Side-chain swaps in an antibody Fv against a Micromonospora DUF4440 domain-containing protein

Target sequence, possibly one domain of the protein: MIGAGAVACALVHRDKNEAIRHCQAAISKKLRAPSTAEFTDTIVSRGDSGFGTHYYDVAGTVDAQNGFGAMVRGEYTCELTQRPDGQWLVTSTRVL

Starting Fv: VH: EVKLVESEGGLVQPGSSMKFSCTASGFTINSHKMAWVRQVPGKGLEWVANIGLIENLKDYLDSLKSRFIISRDNAKNILYLQMSSLKSEDTATYYCARPQNPVEMYYWGQGTTLTVSS VL: DIVMTQSQKFMSTSVGDRVSVTCKASQNIEDFLAWYQQKPGQSPKALIYSASNRYSGVPDRFTGSGSGTDFTLTINNVQSEDLAYFCQQLKSFTSTFGGGTKLEIK

Predicted structure:
Amino acid sequence: MIGAGAVACALVHRDKNEAIRHCQAAISKKLRAPSTAEFTDTIVSRGDSGFGTHYYDVAGTVDAQNGFGAMVRGEYTCELTQRPDGQWLVTSTRVL
Amino acid sequence: EVKLVESEGGLVQPGSSMKFSCTASGFTINSHKMAWVRQVPGKGLEWVANIGLIENLKDYLDSLKSRFIISRDNAKNILYLQMSSLKSEDTATYYCARPQNPVEMYYWGQGTTLTVSS
Amino acid sequence: DIVMTQSQKFMSTSVGDRVSVTCKASQNIEDFLAWYQQKPGQSPKALIYSASNRYSGVPDRFTGSGSGTDFTLTINNVQSEDLAYFCQQLKSFTSTFGGGTKLEIK
């Protein structure tokens, strides 16, 4: 079972990366100039939702151009879950 | 078995402060979003505050955010609600709640009553 | 904050009737809506999640429907108890409730 711990860790890491990807895609839709978006300092935490599923909080910093072309820094946050059928849902998003 | 037990309520005067605690058992409090919900006698449920998985992810009903603070002590497995500058409008039964899917409030405490009266 | 409106605070009905409790969101919340039942003197009980899914042990006489901004809890075969029903939006970080609807049994 030497590989069992490494496989479990890799699966958790993959799922956290998927949560981040879905979050940042959803945040980009809220931005004035999404193609200019630069995401940094991203943090993700995983919690239990019951029924063998998990939910995720993602937070970080996003820099993007405003309506005048100047880069403006904001803080972003997402709540996400994966339904039992494997579908990813971004339940809440915020850019401050 | 998931269980949530709120601290004893009380009668206080306007302008006072009070802190409720909610002792959680059957789960680790920092693995779940937690909430406070209140209910004015004879009226509906009013969401008060949420605390998320990431430290400092706290959200409040707009009218309360200047006076109420949600927090938790992960070592003691306790959720808190600190209430200051209390008004008669804050008279209510306060419930500690934990979601299941991921934000539906499935587990509820028994409720604890705050009365703010002259 | 997303405002949840239950326009009827009280609804008169009779045992065995079919009633519809409505809930309206101030903006699109997709299907992120829950329904709760509360008996007098008790904590709320979760009935419906994701607008239309019953929790295990909830009788099938309770049916949730709707999406977007308009939602309905349909209760078939109303019982003789004086109960209240609440909706809650779960689309935002501020998980606001509707004002509630209390059934008055005649």
């Amino acid at each position: 079972m030497i590989g069992a711990g490494a496989v479990a860790c890799a699966l958790v890491h993959r799922d956290k990366n998927e949560a981040i990807r879905h979050c940042q895609a959803a945040i980009s839709k809220k931005l004035r100039a999404p193609s200019t978006a630069e995401f940094t300092d991203t943090i993700v935490s995983r919690g239990d939702s019951g029924f063998g599923t998990h939910y995720y909080d993602v937070a970080g910093t996003v820099d993007a151009q405003n309506g005048f072309g100047a880069m403006v820094r904001g803080e972003y946050t997402c709540e996400l879950t994966q339904r039992p059928d494997g579908q990813w849902l971004v339940t809440s998003t915020r850019v401050l | 078995e998931v269980k949530l037990v709120e601290s004893e309520g009380g009668l206080v005067q306007p302008g006072s402060s009070m802190k409720f605690s909610c002792t959680a058992s059957g789960f680790t409090i920092n693995s779940h979003k937690m909430a406070w919900v209140r209910q004015v006698p004879g009226k509906g449920l009013e969401w008060v505050a949420n605390i998320g998985l990431i430290e400092n992810l706290k959200d409040y009903l707009d009218s309360l955010k200047s006076r109420f603070i949600i927090s938790r002590d992960n070592a003691k497995n306790i959720l808190y609600l600190q209430m200051s500058s209390l008004k008669s409008e804050d008279t209510a039964t306060y419930y500690c709640a934990r979601p299941q899917n991921p934000v539906e409030m499935y587990y509820w405490g028994q409720g604890t009553t705050l009365t703010v009266s002259s | 904050d997303i405002v949840m409106t239950q326009s009827q605070k009280f609804m008169s009905t009779s045992v065995g009737d079919r009633v519809s409790v409505t809930c309206k969101a101030s903006q699109n919340i997709e299907d992120f809506l829950a329904w709760y039942q509360q008996k007098p003197g008790q904590s709320p009980k979760a009935l419906i999640y994701s607008a239309s899914n019953r929790y295990s042990g909830v009788p099938d006489r309770f049916t949730g429907s709707g999406s977007g901004t308009d939602f309905t809890l349909t209760i078939n075969n109303v019982q003789s108890e004086d109960l209240a029903y609440f909706c809650q939006q779960l689309k935002s970080f501020t998980s606001t409730f509707g004002g509630g609807t209390k059934l008055e049994i005649k």

The site comprised strand residues around Y55, D57, T77, E79 and T91 to R94, together with the loop containing D48 and F51. Below, HC and LC mark the antibody's heavy and light chains, each numbered sequentially, and unmarked residues belong to the target. All structures and binding outcomes here were computed, and none was measured.

At the start, HC L53 and HC I54 lay against the strands around D57, while HC K33 and HC D59 formed salt bridges with E79 and R94. CDR-H1 hydrogen-bonded to D48, CDR-H3 touched F51, and LC F93 rested between T77 and R94. This design was the first running best.

1. The first mutant combined HC L53→V, HC D59→N, LC D31→N and LC S50→K, and came out far behind in the prediction. It had no reliable pose. HC L53 had covered S45 to G47, Y55 and D57, which a shorter valine might not manage, and asparagine lacked the charge that paired HC D59 with R94. Neither LC position had held a steady contact. The HC swaps were the likelier causes, though neither was isolated.

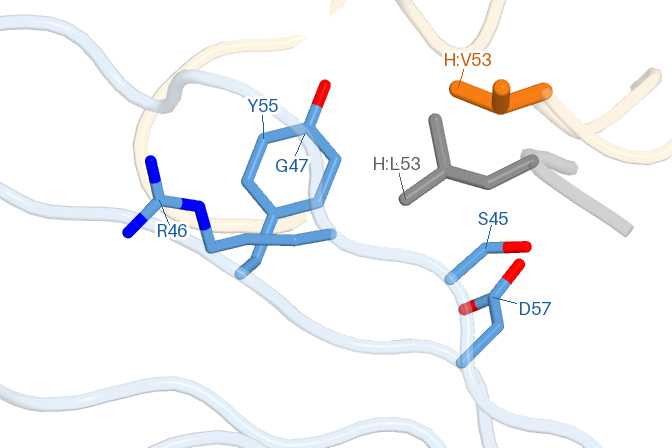
HC L53→V overlaid on the earlier pose near S45, R46, G47, Y55 and D57, with the old side chain gray, the new one orange and target residues blue. Dashes in these pictures mark polar contacts in a single prediction; the text counts only contacts that most of the models share.

2. With HC G52→D, HC L57→F, LC D31→N and LC S92→R, the mutant came out behind in the prediction. The Fv sat differently. In CDR-H2, HC D52 hydrogen-bonded to T77, and HC F57 lay across E75 to T77 and R94 to L96, whereas leucine had touched D57 and T77. Neither new LC residue made a steady contact. The bulky ring may have encouraged the shift, but its broader footprint brought no net benefit.

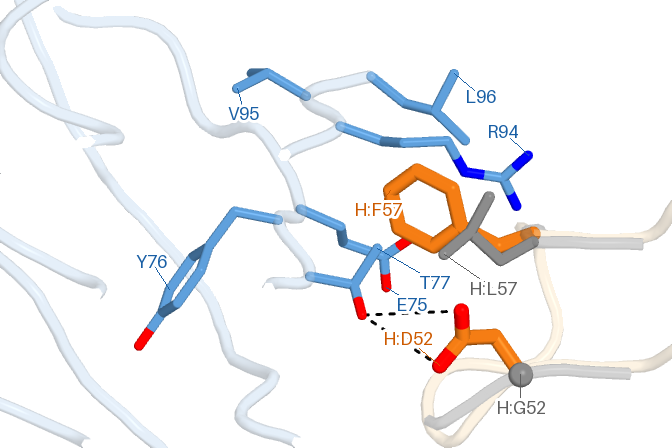
HC L57→F and HC G52→D near E75 to T77 and R94 to L96, with the old binder overlaid on the new pose.

3. The single swap LC F32→Y, in CDR-L1, came out far behind in the prediction. Phenylalanine had rested against T91, and the mutant found no dependable pose. Tyrosine adds only a hydroxyl, and the contacts did not explain so large an effect.

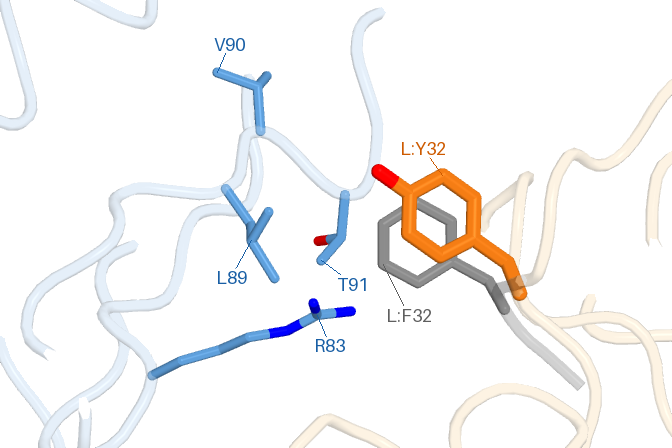
LC F32→Y overlaid on the earlier pose near R83, L89, V90 and T91.

4. HC G52→R, alone in CDR-H2, came out ahead in the prediction and became the running best. Glycine had only grazed D57. Arginine lay along D57, T77 and E79, formed salt bridges with both acids, and hydrogen-bonded to T77 and the C78 backbone. Its long reach and broad, charged tip apparently suited this acidic patch enough to outweigh the nearby positive charge of R94. The backbone of HC I54 also gained a hydrogen bond to D57 and CDR-H3 reached T53 and Y55, while HC L57 lost its packing and HC L53 left G47.

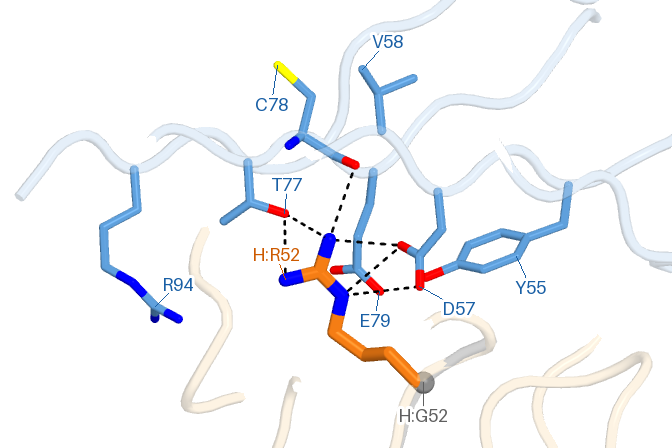
HC G52→R among Y55, D57, T77, C78, E79 and R94.

5. A mutant carrying HC E55→P, HC E104→G, LC F32→Y and LC L90→Y came out about level in the prediction and was not kept. Neither HC position held the target before or after, and LC Y90 lost leucine's faint touch on T91 and S92. CDR-H3 exchanged contacts at T53 and Y55 for a hydrogen bond to the S49 backbone. LC Y32 packed against L89 and T91, so the effect of this tyrosine seemed to depend on the surrounding sequence.

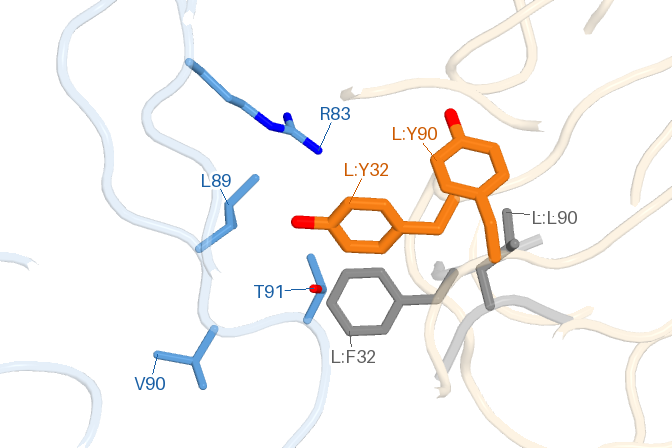
LC F32→Y and LC L90→Y near R83, L89, V90 and T91.

6. HC L57→I, HC V103→D, LC D31→N and LC S50→M together finished roughly even with the running best in the prediction, and were set aside. HC D103 gave up packing on Y55 and put a negative charge near E79, and LC N31 lost the salt bridge that aspartate had by then formed with R83. HC I57 and LC M50 only brushed the target. Either the lost contacts mattered little or the other swaps offset them.

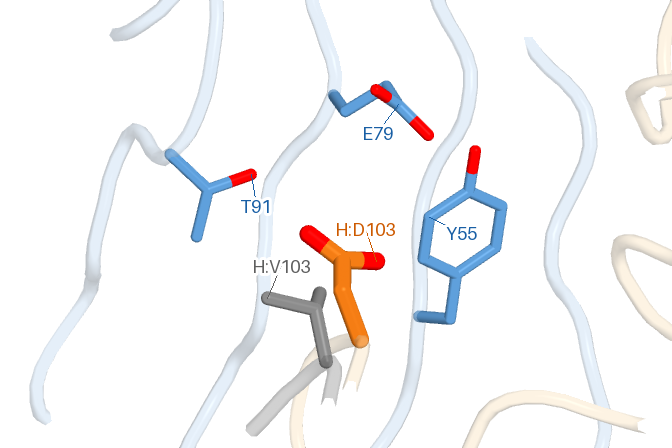
HC V103→D near Y55, E79 and T91.

7. The prediction put HC S31→T, HC R52→D, HC R98→F and HC N101→Q far behind. No trustworthy pose emerged. HC S31 had bonded to D48 through its backbone, HC N101 had hydrogen-bonded to T53, and HC R98 had made no steady contact. Replacing the arginine between D57 and E79 with another acid was the most plausible cause, although the swaps could not be separated.

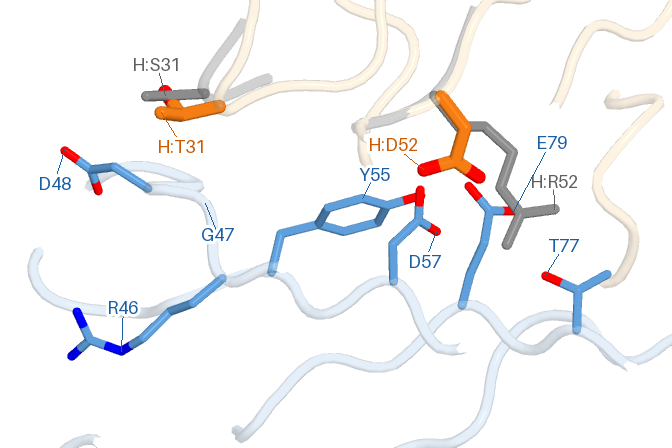
HC R52→D and HC S31→T overlaid on the earlier pose near D48, Y55, D57, T77 and E79.

8. HC R52→K, by itself, came out far behind in the prediction. Lysine kept the salt bridge with E79 but lost the one with D57, along with the hydrogen bonds to T77 and C78, and it remained close to R94. CDR-H3 also slipped off T53 and Y55. Positive charge alone was evidently insufficient, probably because lysine's compact amino group cannot span the partners that arginine's flat guanidinium reaches at once.

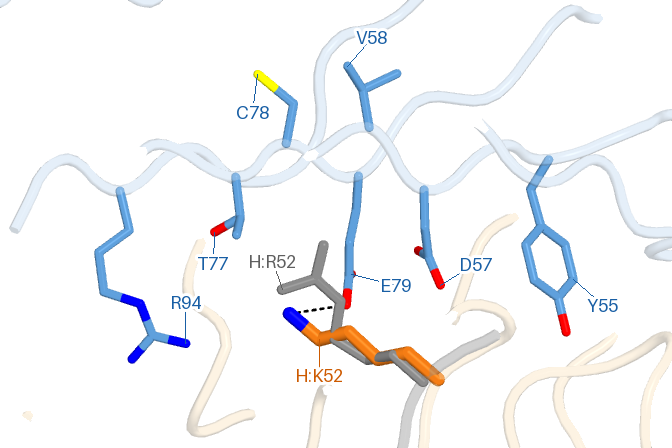
HC R52→K among Y55, D57, T77, C78, E79 and R94.

9. Combining HC R52→T, HC D59→T, HC R98→N and LC L90→S left the mutant far behind in the prediction. Its pose was too uncertain to read. Short, neutral threonines could replace neither the network around HC R52 nor the salt bridge from HC D59 to R94. The other positions had offered little or no contact, which suggested, without proving, that the lost charge pairs were responsible.

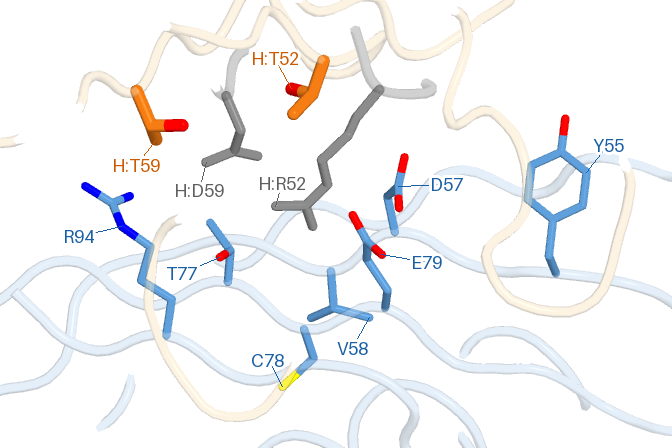
HC R52→T and HC D59→T near D57, T77, E79 and R94.

10. The mutant with HC Q100→P, HC N101→P, HC P102→D and LC S50→R came out ahead in the prediction and became the running best. In CDR-H3, HC D102 formed a salt bridge with R83, where proline had merely skimmed T81. HC P101 moved from S49 and T53 onto Y55, which HC V103 left. HC P100 let go of F51, and HC E104 took over that contact. In CDR-L2, LC R50 packed against L89 despite lying near the like charge of R83. The new charge pair and a loop stiffened by adjacent prolines may both have helped, but the credit belonged to the set.

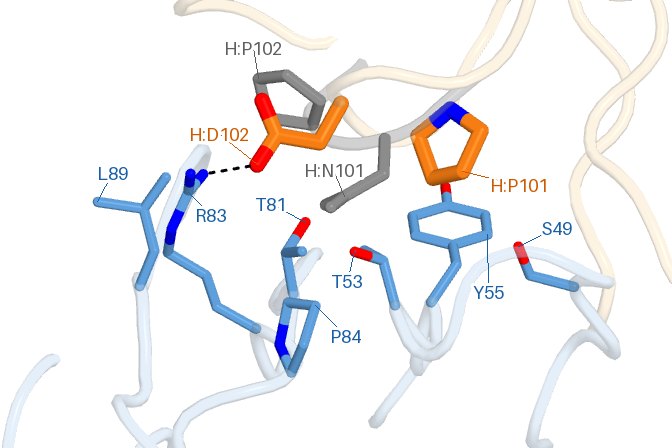
HC N101→P and HC P102→D near S49, T53, Y55, T81 and R83.

11. On its own, HC L57→K came out behind in the prediction. Leucine had lightly touched A59 and T77, while lysine brushed A59 and E75 without forming a salt bridge. HC K33 and HC I54 gained some packing, but LC K91 lost its hydrogen bond to the T91 backbone. The added charge seemed to find no useful partner.

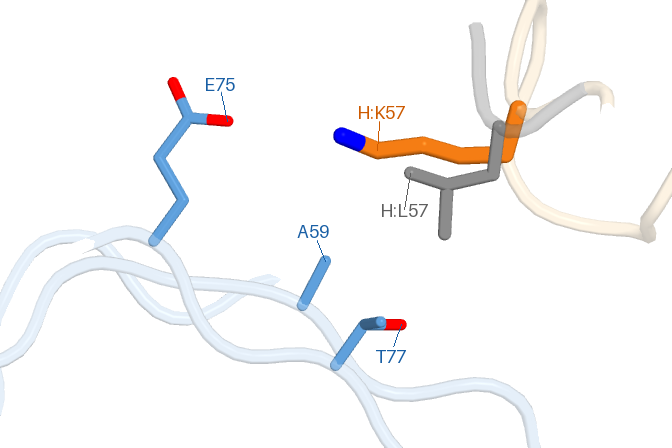
HC L57→K near A59, E75 and T77.

12. In CDR-L3, LC K91→Y also fell behind in the prediction. The main-chain hydrogen bond to S92 survived, since it did not require a particular side chain, but lysine's bond to the T91 backbone disappeared. A flexible amine probably reached that carbonyl more readily than a rigid phenol could.

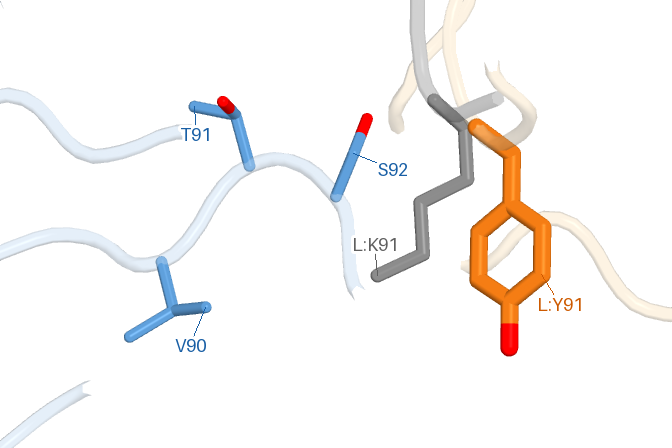
LC K91→Y beside V90, T91 and S92.

13. The lone swap HC L57→V came out far behind in the prediction. Valine packed against T77, which leucine had only grazed, while HC R52 lost its own packing there. HC I54 regained A59, and HC E104 bonded to the G50 backbone. Valine may have disturbed the arginine's seating, but the contacts did not fully account for the size of the drop, especially as the similarly branched isoleucine had been tolerated in mutant 6.

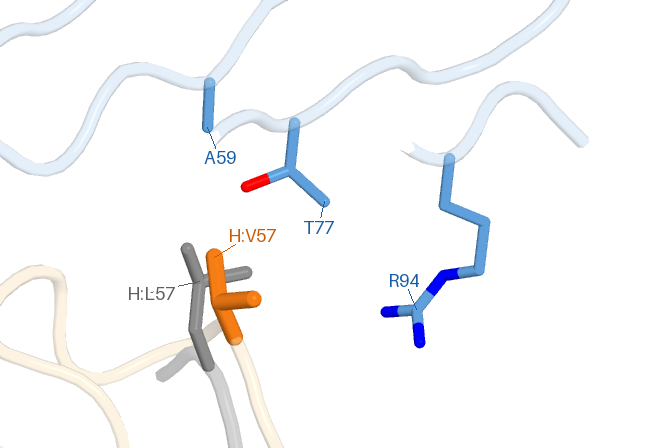
HC L57→V near A59, T77 and R94.

14. HC V103→P, in CDR-H3, came out about level in the prediction and was not adopted. Both residues made only glancing contact with T53, so this position appeared to contribute little in the remodelled loop.

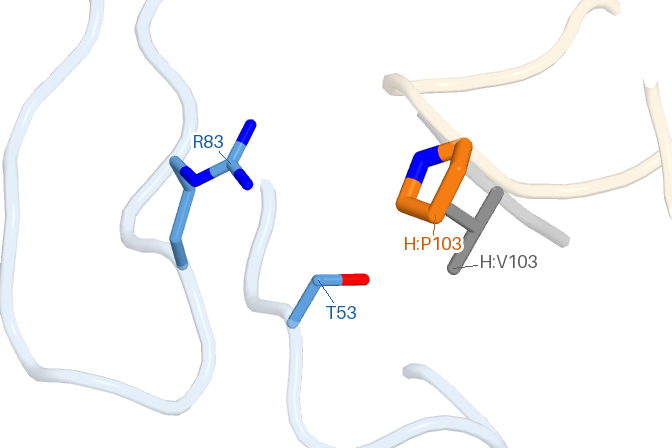
HC V103→P near T53 and R83.

15. With HC R52→L, HC E104→G, LC F32→Y and LC R50→S, the mutant came out behind in the prediction. HC L52 still packed against D57 but made none of arginine's polar bonds. HC G104 lost F51, and LC K91 lost its bond to T91. LC Y32 kept the contacts with L89 and T91, LC S50 hydrogen-bonded to R83, and HC P100 and HC K33 gained contacts with Y55. These gains presumably could not repay the losses, chiefly that of the arginine.

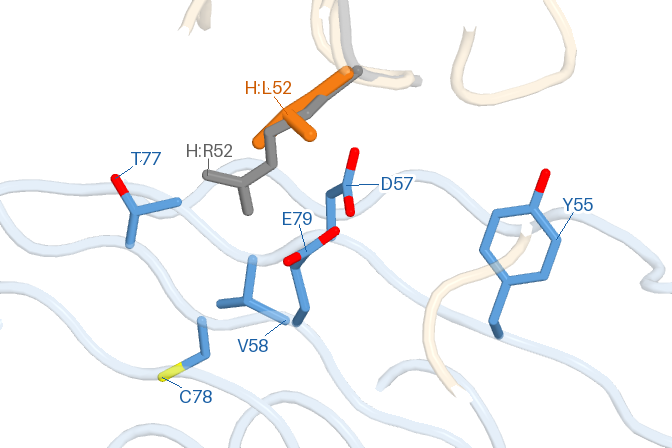
HC R52→L among Y55, D57, T77, C78 and E79.

The best design overall was mutant 10, carrying HC G52→R, HC Q100→P, HC N101→P, HC P102→D and LC S50→R. It came out far ahead of the starting Fv in the prediction, with a moderately confident interface.

Final Fv: VH: EVKLVESEGGLVQPGSSMKFSCTASGFTINSHKMAWVRQVPGKGLEWVANIRLIENLKDYLDSLKSRFIISRDNAKNILYLQMSSLKSEDTATYYCARPPPDVEMYYWGQGTTLTVSS VL: DIVMTQSQKFMSTSVGDRVSVTCKASQNIEDFLAWYQQKPGQSPKALIYRASNRYSGVPDRFTGSGSGTDFTLTINNVQSEDLAYFCQQLKSFTSTFGGGTKLEIK

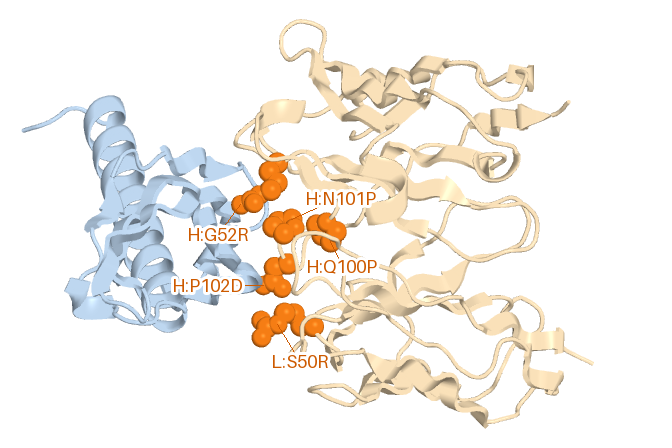
The whole final complex, with the target pale blue, the binder pale orange and side chains that differ from the start as orange spheres.

Against this target, the predictions most clearly favored arginine at HC 52, bridging D57 and E79 while hydrogen-bonding to T77 and C78. Single swaps also supported lysine at LC 91, reaching the T91 backbone, and leucine over lysine or valine at HC 57. The favored design matched the other charges with HC K33 for E79, HC D59 for R94 and HC D102 for R83. Its nonpolar contacts came from HC L53 and HC I54 around D57, HC P101 on Y55, LC F32 on L89 and T91, and LC F93 between T77 and R94. These roles rested mainly on modelled contacts and grouped swaps. The predictions argued against replacing HC R52, even with lysine, and counselled caution over neutralizing HC D59 or placing tyrosine at LC 32 or LC 91.